The starting design was a nanobody seated against a mostly helical face of its target, a STAS domain-containing protein from Betaproteobacteria.

Target: MYMHSELIMQEELENDMENSIATCKHTQVALDTLTIADCAGLVEVIRQSLNQGISVVLDLSNCQEVDTAGMQMLVTIQNDPAVNLRVHWTKPSEVVAMKAARLGVQSWINAGFLEN

Starting nanobody: QVQLQESGGGLVQAGGSLRLSCAASGRTESISAMGWYRQAPGKEREFVATIIKSGGTLYADSVKGRFTISRDNAKNTVYLQMNSLKPEDTAVYYCAAVQPDSPGDPGSIWNGEQYWGQGTQVTVSS

Computed backbone of the complex, before any changes:
Amino acid sequence: MYMHSELIMQEELENDMENSIATCKHTQVALDTLTIADCAGLVEVIRQSLNQGISVVLDLSNCQEVDTAGMQMLVTIQNDPAVNLRVHWTKPSEVVAMKAARLGVQSWINAGFLEN
Amino acid sequence: QVQLQESGGGLVQAGGSLRLSCAASGRTESISAMGWYRQAPGKEREFVATIIKSGGTLYADSVKGRFTISRDNAKNTVYLQMNSLKPEDTAVYYCAAVQPDSPGDPGSIWNGEQYWGQGTQVTVSS
Repeated sequence: MYMHSELIMQEELENDMENSIATCKHTQVALDTLTIADCAGLVEVIRQSLNQGISVVLDLSNCQEVDTAGMQMLVTIQNDPAVNLRVHWTKPSEVVAMKAARLGVQSWINAGFLEN
Repeated sequence: QVQLQESGGGLVQAGGSLRLSCAASGRTESISAMGWYRQAPGKEREFVATIIKSGGTLYADSVKGRFTISRDNAKNTVYLQMNSLKPEDTAVYYCAAVQPDSPGDPGSIWNGEQYWGQGTQVTVSS
């Protein structure tokens, strides 16, 4: 009855790695907040994008609220080679950057943002 | 439990427009995303559009630029404005909602439960 999103996400991400050579499309997703309330929906967005062979850029530039779960999601993305080739973000807002510094994860967050 | 009710489907000529609505009821406060999928005869159900709680949107490539998803949080309702419709847009359109699977589950931030509406038929004649 219920689907375990974590298991499905892993299988779909592995398939998308195999397909990444064929396409260079991307989509940008604006995040005004990045909290535990957002995580399940964001996983769905990432899954659907990768199923279409589309890279994801998370727009964190105007993110005004982030919690530990949101930060953990960004770190988890960067620690997963099946995902981190296809999911990146803009330069984070000051709110996100300060939270990353306080949690000691600045290097993971910096690794995910795209340079101009 | 979440219940979803679609409306707004129908018959329209190519080039025309339709607006679908999906109202969520029940335990709606933890809905993390709402969106639309469609299934044409003989095809697998395919993703159309989603909008997440924070306001971000995603579209299937085949509808980007023609379809717009939006929501009214006070009504727990999402809308799909469909413009420049083509015969290949003909399908049953399903509303879907995602919410966390359950509190306390060790993998809970990665887990989601998806709820489905009954579907509404959209037919685009050439």

Every structure and binding outcome here was computed rather than measured. Numbering is sequential along each chain and follows no antibody scheme.

The nanobody gathered around the target helix spanning I36 to S49. In CDR1, S32 hydrogen-bonded to the backbone of target A37, D38 and G41. In CDR2, I52 and L58 flanked target V45, while CDR3 placed W110 against target V43, M73 and T76. Framework Y37 hydrogen-bonded to target E44 and Q48. Each candidate added binder mutations to the best design so far.

The first candidate changed G to I at position 56, N to R at 111 and E to Y at 113. G56 had grazed target V29 and A30, N111 had grazed target E6 and A40, and E113 had no steady partner. The combination seemed unfavorable to predicted binding. No reliable pose emerged, leaving the cause unclear.

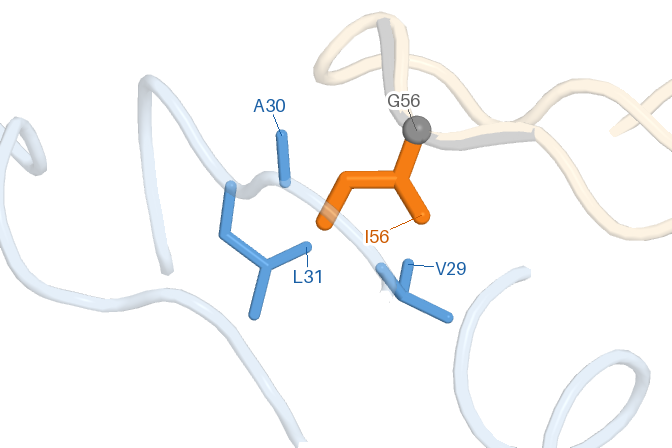
G to I at 56, overlaid on the earlier pose near target V29, A30 and L31, with the old side chain gray, the new orange and target residues blue. Dashes in these pictures mark polar contacts in a single prediction; a bond that most other predictions lack is treated as absent in the text.

Next came G to V at position 56, T to I at 57 and L to P at 58. Only L58 had been firmly engaged, against target T27, V45, Q48 and S49. In predicted binding, this variant was severely impaired. It could not be placed confidently; proline may have both removed leucine's packing and distorted the backbone.

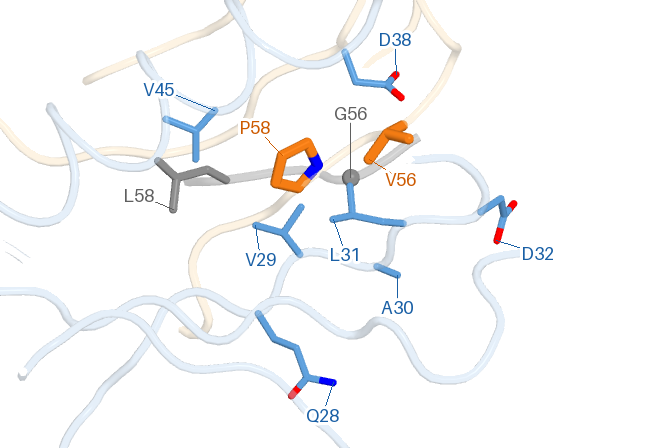
L to P at 58 and G to V at 56, near target V29, A30 and V45.

Another candidate changed S to G at position 54 and G to I at 112. S54 had rested against target L31, and G112 had skimmed target A40. The pair greatly helped predicted binding and was carried forward. The G54 backbone hydrogen-bonded to target D38 and the backbone of target D32, while I112 lay against target A40, V43, E44 and R47. Glycine probably let CDR2 approach closely while isoleucine covered open helix surface, though their contributions were not separated.

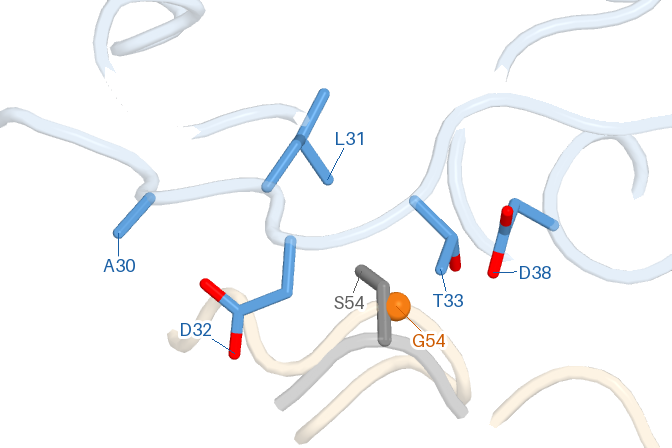
S to G at 54, near target L31, D32 and D38.

A to L at position 33 and T to V at 50 replaced residues lightly touching target G41 and V45, respectively. With these in place, modelled binding fell sharply. L33 pressed against target G41 and E44, but binder Y37 lost its hydrogen bond to target Q48. Extra bulk may have nudged the helix away.

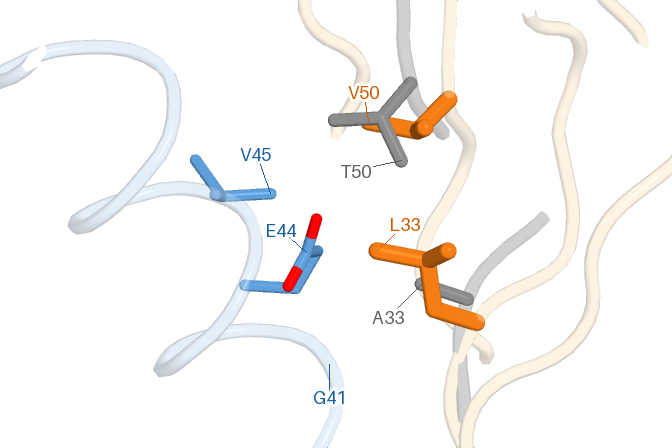
A to L at 33 and T to V at 50, near target G41, E44 and V45.

G to P at position 54, G to H at 56 and P to E at 106 followed. The glycines had made backbone hydrogen bonds, G54 with target D32 and D38 and G56 with target A30; P106 had touched target I36. The set appeared unfavorable to computed binding. H56 bonded to target T27 and Q28, but all those earlier bonds vanished and E106 found no steady partner. Proline, rigid and lacking an amide hydrogen, probably could not follow glycine's path.

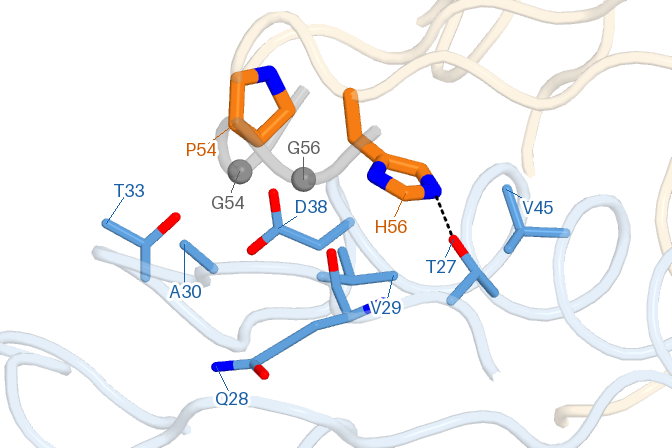
G to H at 56 and G to P at 54, near target T27, Q28 and A30.

The next candidate changed I to Y at position 52, P to T at 106 and I to Q at 112. On the target, I52 had contacted L31, G41 and L42, P106 had met I36, and I112 had covered the helix around V43. Predicted binding was badly impaired. No dependable pose remained; tyrosine may have been too large, or glutamine too polar, for these largely nonpolar patches.

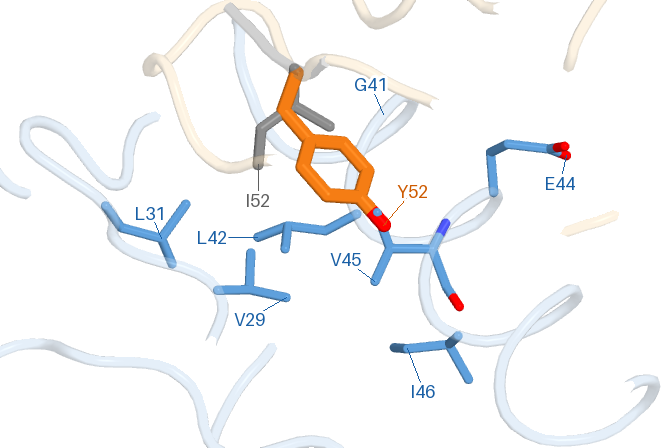
I to Y at 52, overlaid on the earlier pose near target L31, G41 and L42.

I to L at position 52 came with G to S at both 54 and 56, altering the contact around target G41 and the backbone links to target D32, D38 and A30. These mutations hurt predicted binding. S56 bonded to the backbone of target A30, but S54 lost glycine's hydrogen bonds and L52 left target L31 and L42. CDR2 probably fitted less closely.

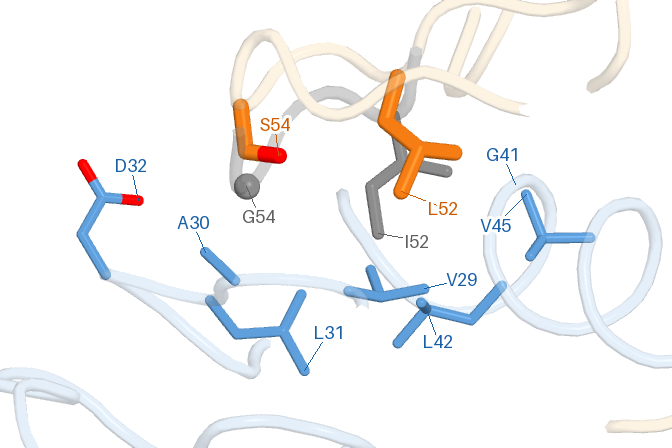
I to L at 52 and G to S at 54, near target L31, D32 and G41.

G to I at position 55 and Q to N at 114 replaced residues that only brushed target A30 and E44, respectively. With both present, expected binding dropped steeply. The pose was uncertain, so contacts offer no explanation, although the CDR2 turn may need glycine's flexibility.

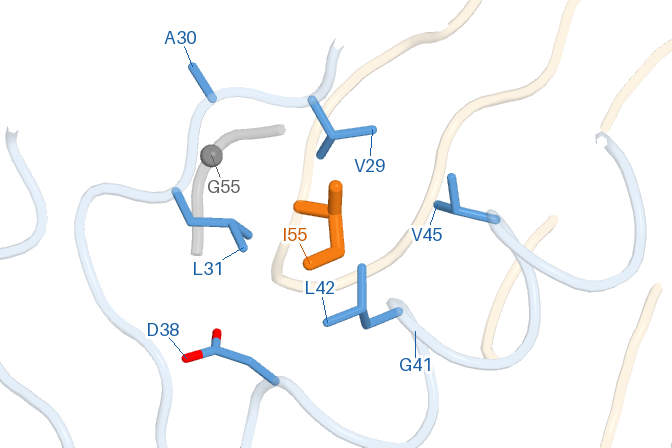
G to I at 55, near target V29, A30 and L31.

Then came A to G at position 33, K to R at 53 and G to S at 56. A33 had skimmed target G41, K53 had brushed target A37 and D38, and G56 had bonded to target A30. The trio seemed favorable to predicted binding, giving a new best design so far. R53 lay against target A37 and formed a salt bridge with target D38, while S56 touched target V29 and kept a bond to A30. Charge pairing and added packing plausibly outweighed the lost bond between binder G54 and target D38, though no mutation was tested alone.

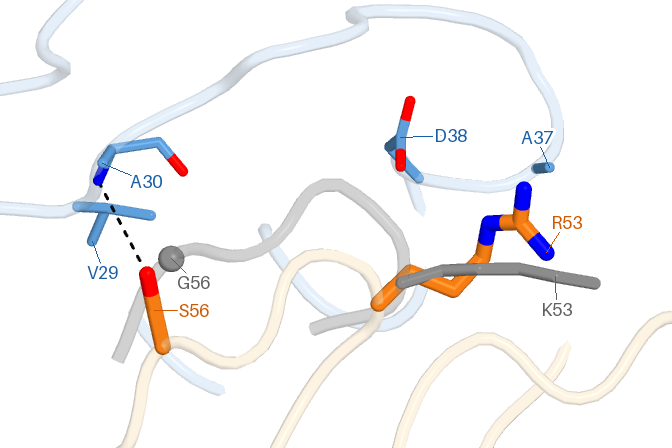
K to R at 53 and G to S at 56, near target V29, A30, A37 and D38.

That design received S to R at position 32 and I to W at 112. S32 had hydrogen-bonded to the target helix backbone, and I112 had covered target A40 and V43. In modelled binding, the variant was greatly impaired. It had no trustworthy pose; either large side chain could have crowded the helix.

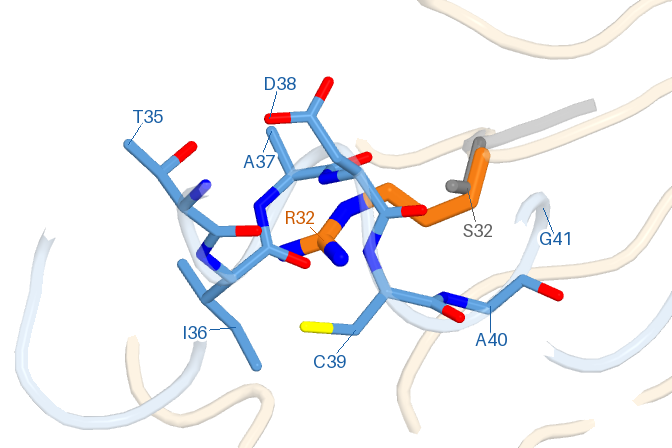
S to R at 32, overlaid on the earlier pose near target A37, D38 and G41.

Another candidate changed G to Q at position 33, W to Y at 110 and I to V at 112. On the target, G33 had grazed G41, I112 had covered A40 and V43, and W110 had spanned V43, I46, T76 and I77, its backbone bonding to R47. The mutations hurt predicted binding severely. Q33 reached target G41 and E44, but Y110 retained only target V43, and V112 only target A40. The smaller CDR3 side chains probably buried less hydrophobic surface, and glutamine may have added crowding.

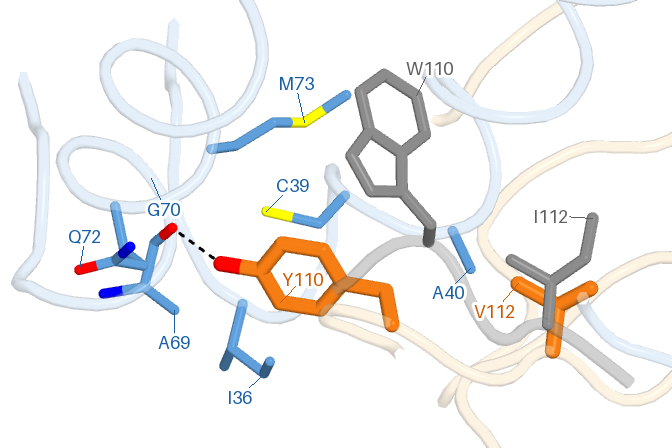
W to Y at 110 and I to V at 112, with target C39, A40 and M73.

S to N at position 32, Y to R at 59 and P to A at 100 came next. S32 had held the target helix backbone, Y59's backbone had bonded to target Q52, and P100 had rested on target A40. With these mutations, computed binding fell sharply. No clear pose emerged; asparagine may have been too long to reproduce serine's bonds.

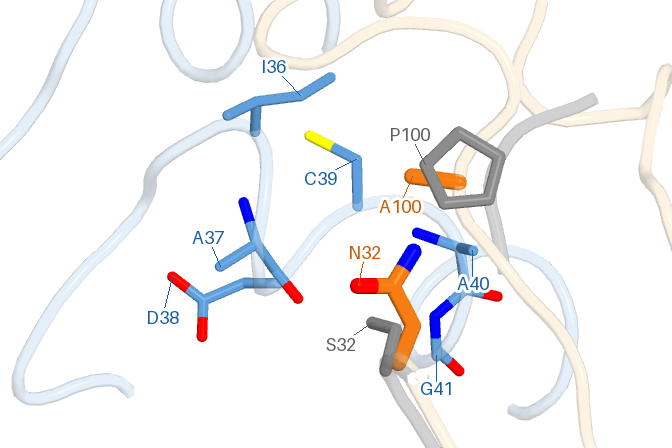
S to N at 32 and P to A at 100, overlaid on the earlier pose near target A37, D38 and A40.

G to H at position 33 and S to L at 56 replaced residues facing target G41 and target V29 and A30, respectively. The pair appeared strongly unfavorable to predicted binding. The placement was unreliable, but as with leucine and glutamine at 33, bulk beside the helix was a plausible cause.

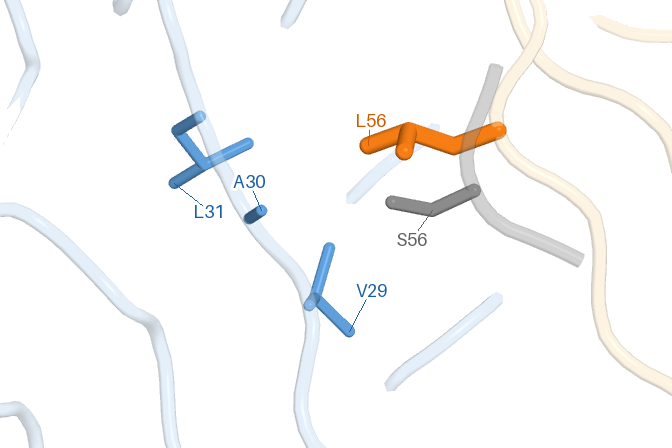
S to L at 56, near target V29, A30 and L31.

The following candidate changed L to I at position 58, Q to M at 99 and P to G at 106. On the target, L58 had contacted T27, V45 and Q48, Q99 had grazed A40, and P106's backbone had bonded to Q72. Predicted binding was impaired. I58 traded target T27 for S49, M99 stayed peripheral, and G106 lost steady contact. Altered branching at 58 or a looser CDR3 could account for this.

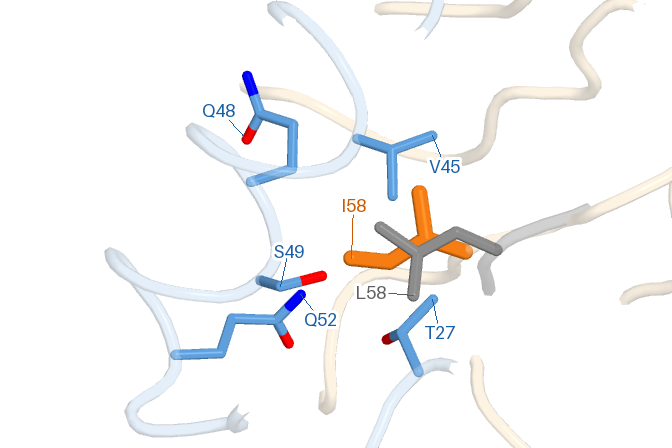
L to I at 58, near target T27, V45, Q48 and S49.

S to L at position 56 was then paired with L to Y at 58. Serine had bonded to target A30, and leucine had lain across target T27, V45 and Q48. The pair hurt modelled binding greatly. L56 touched target V29 but lost serine's hydrogen bond, while Y58 bonded to target S49 and left Q48. Binder Y59 also lost its bond to target Q52, suggesting that bulk displaced this stretch.

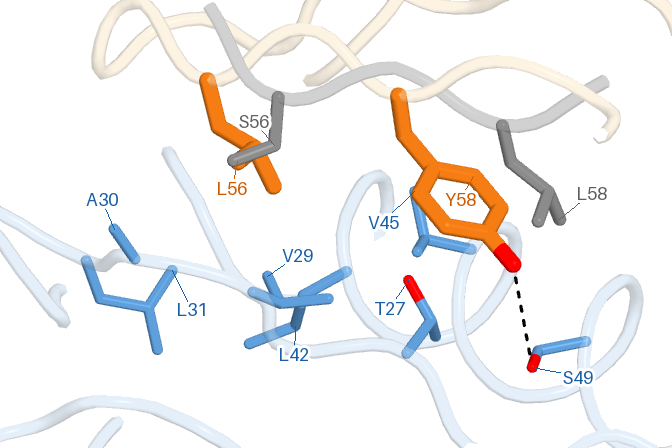
L to Y at 58 and S to L at 56, near target V29, A30, V45 and S49.

I to L at position 52 accompanied G to P at 107. I52 had sat against target G41 and V45, and G107 had brushed target Q72. With both in place, predicted binding fell steeply. L52 kept the same partners and P107 met target I36, but binder S32 lost its bond to target D38. These modest shifts do not readily explain so large a drop.

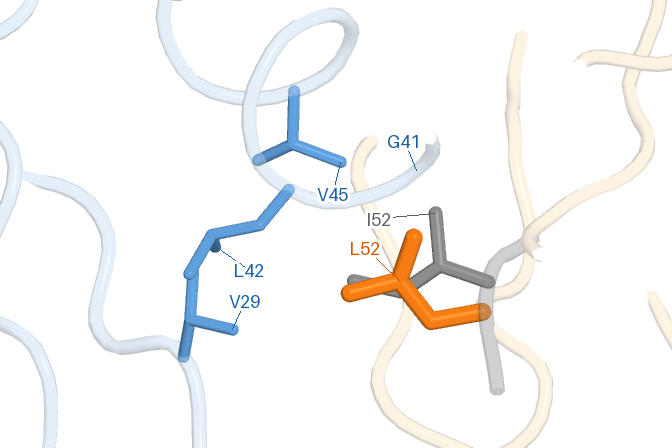
I to L at 52, near target G41, L42 and V45.

R to W at position 53 joined L to I at 58 and P to G at 106. R53 had paired with target D38, L58 had contacted target T27, V45 and Q48, and P106 had bonded to target Q72. The combination seemed unfavorable to predicted binding. W53 still touched target A37, I58 met target V29 and V45, and G106 disengaged. Losing the salt bridge may have mattered, but the other two mutations had already appeared in a setback with R53 intact.

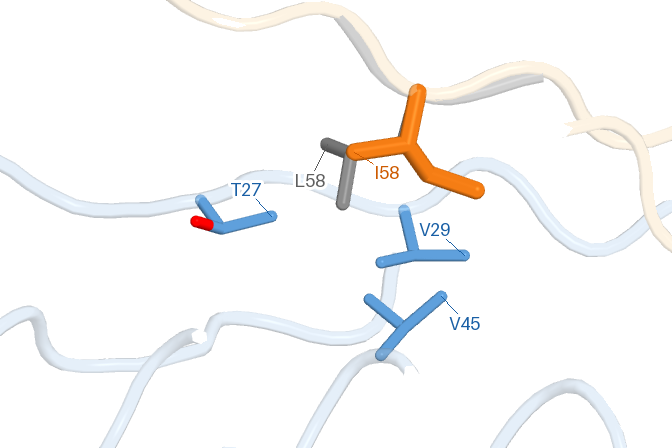
L to I at 58, with the old binder overlaid on the new pose near target T27, V29 and V45.

The best design overall carried G33, R53, G54, S56 and I112. Its interface was confidently modelled, and it was predicted to bind far better than the start.

Final nanobody: QVQLQESGGGLVQAGGSLRLSCAASGRTESISGMGWYRQAPGKEREFVATIIRGGSTLYADSVKGRFTISRDNAKNTVYLQMNSLKPEDTAVYYCAAVQPDSPGDPGSIWNIEQYWGQGTQVTVSS

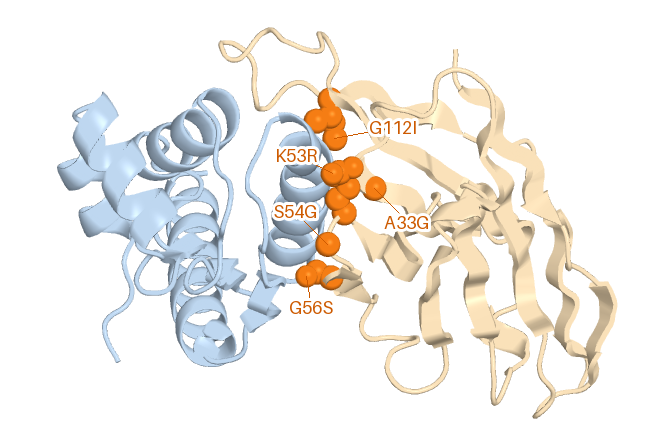
The final complex, with the target pale blue, the binder pale orange and side chains differing from the start as orange spheres.

Because mutations came in groups, preferences at single positions remain inferences. The predictions favor small binder residues where the target helix comes closest: serine at 32 to bond with its backbone, and glycine or alanine at 33. In CDR2 they favor isoleucine at 52 and leucine at 58 around target V45, arginine at 53 opposite target D38, flexible glycines at 54 and 55, and serine or glycine at 56 beside target A30.

In CDR3 they favor hydrophobic coverage, with tryptophan at 110 bridging the helices at target V43 and T76, and isoleucine at 112 over target A40 and V43. Framework Y37, never mutated, supplies hydrogen bonds to target E44 and Q48. The predictions argue against bulk at binder positions 32, 33, 55 and 56, against adding or removing loop prolines, and against assuming that leucine and isoleucine are interchangeable.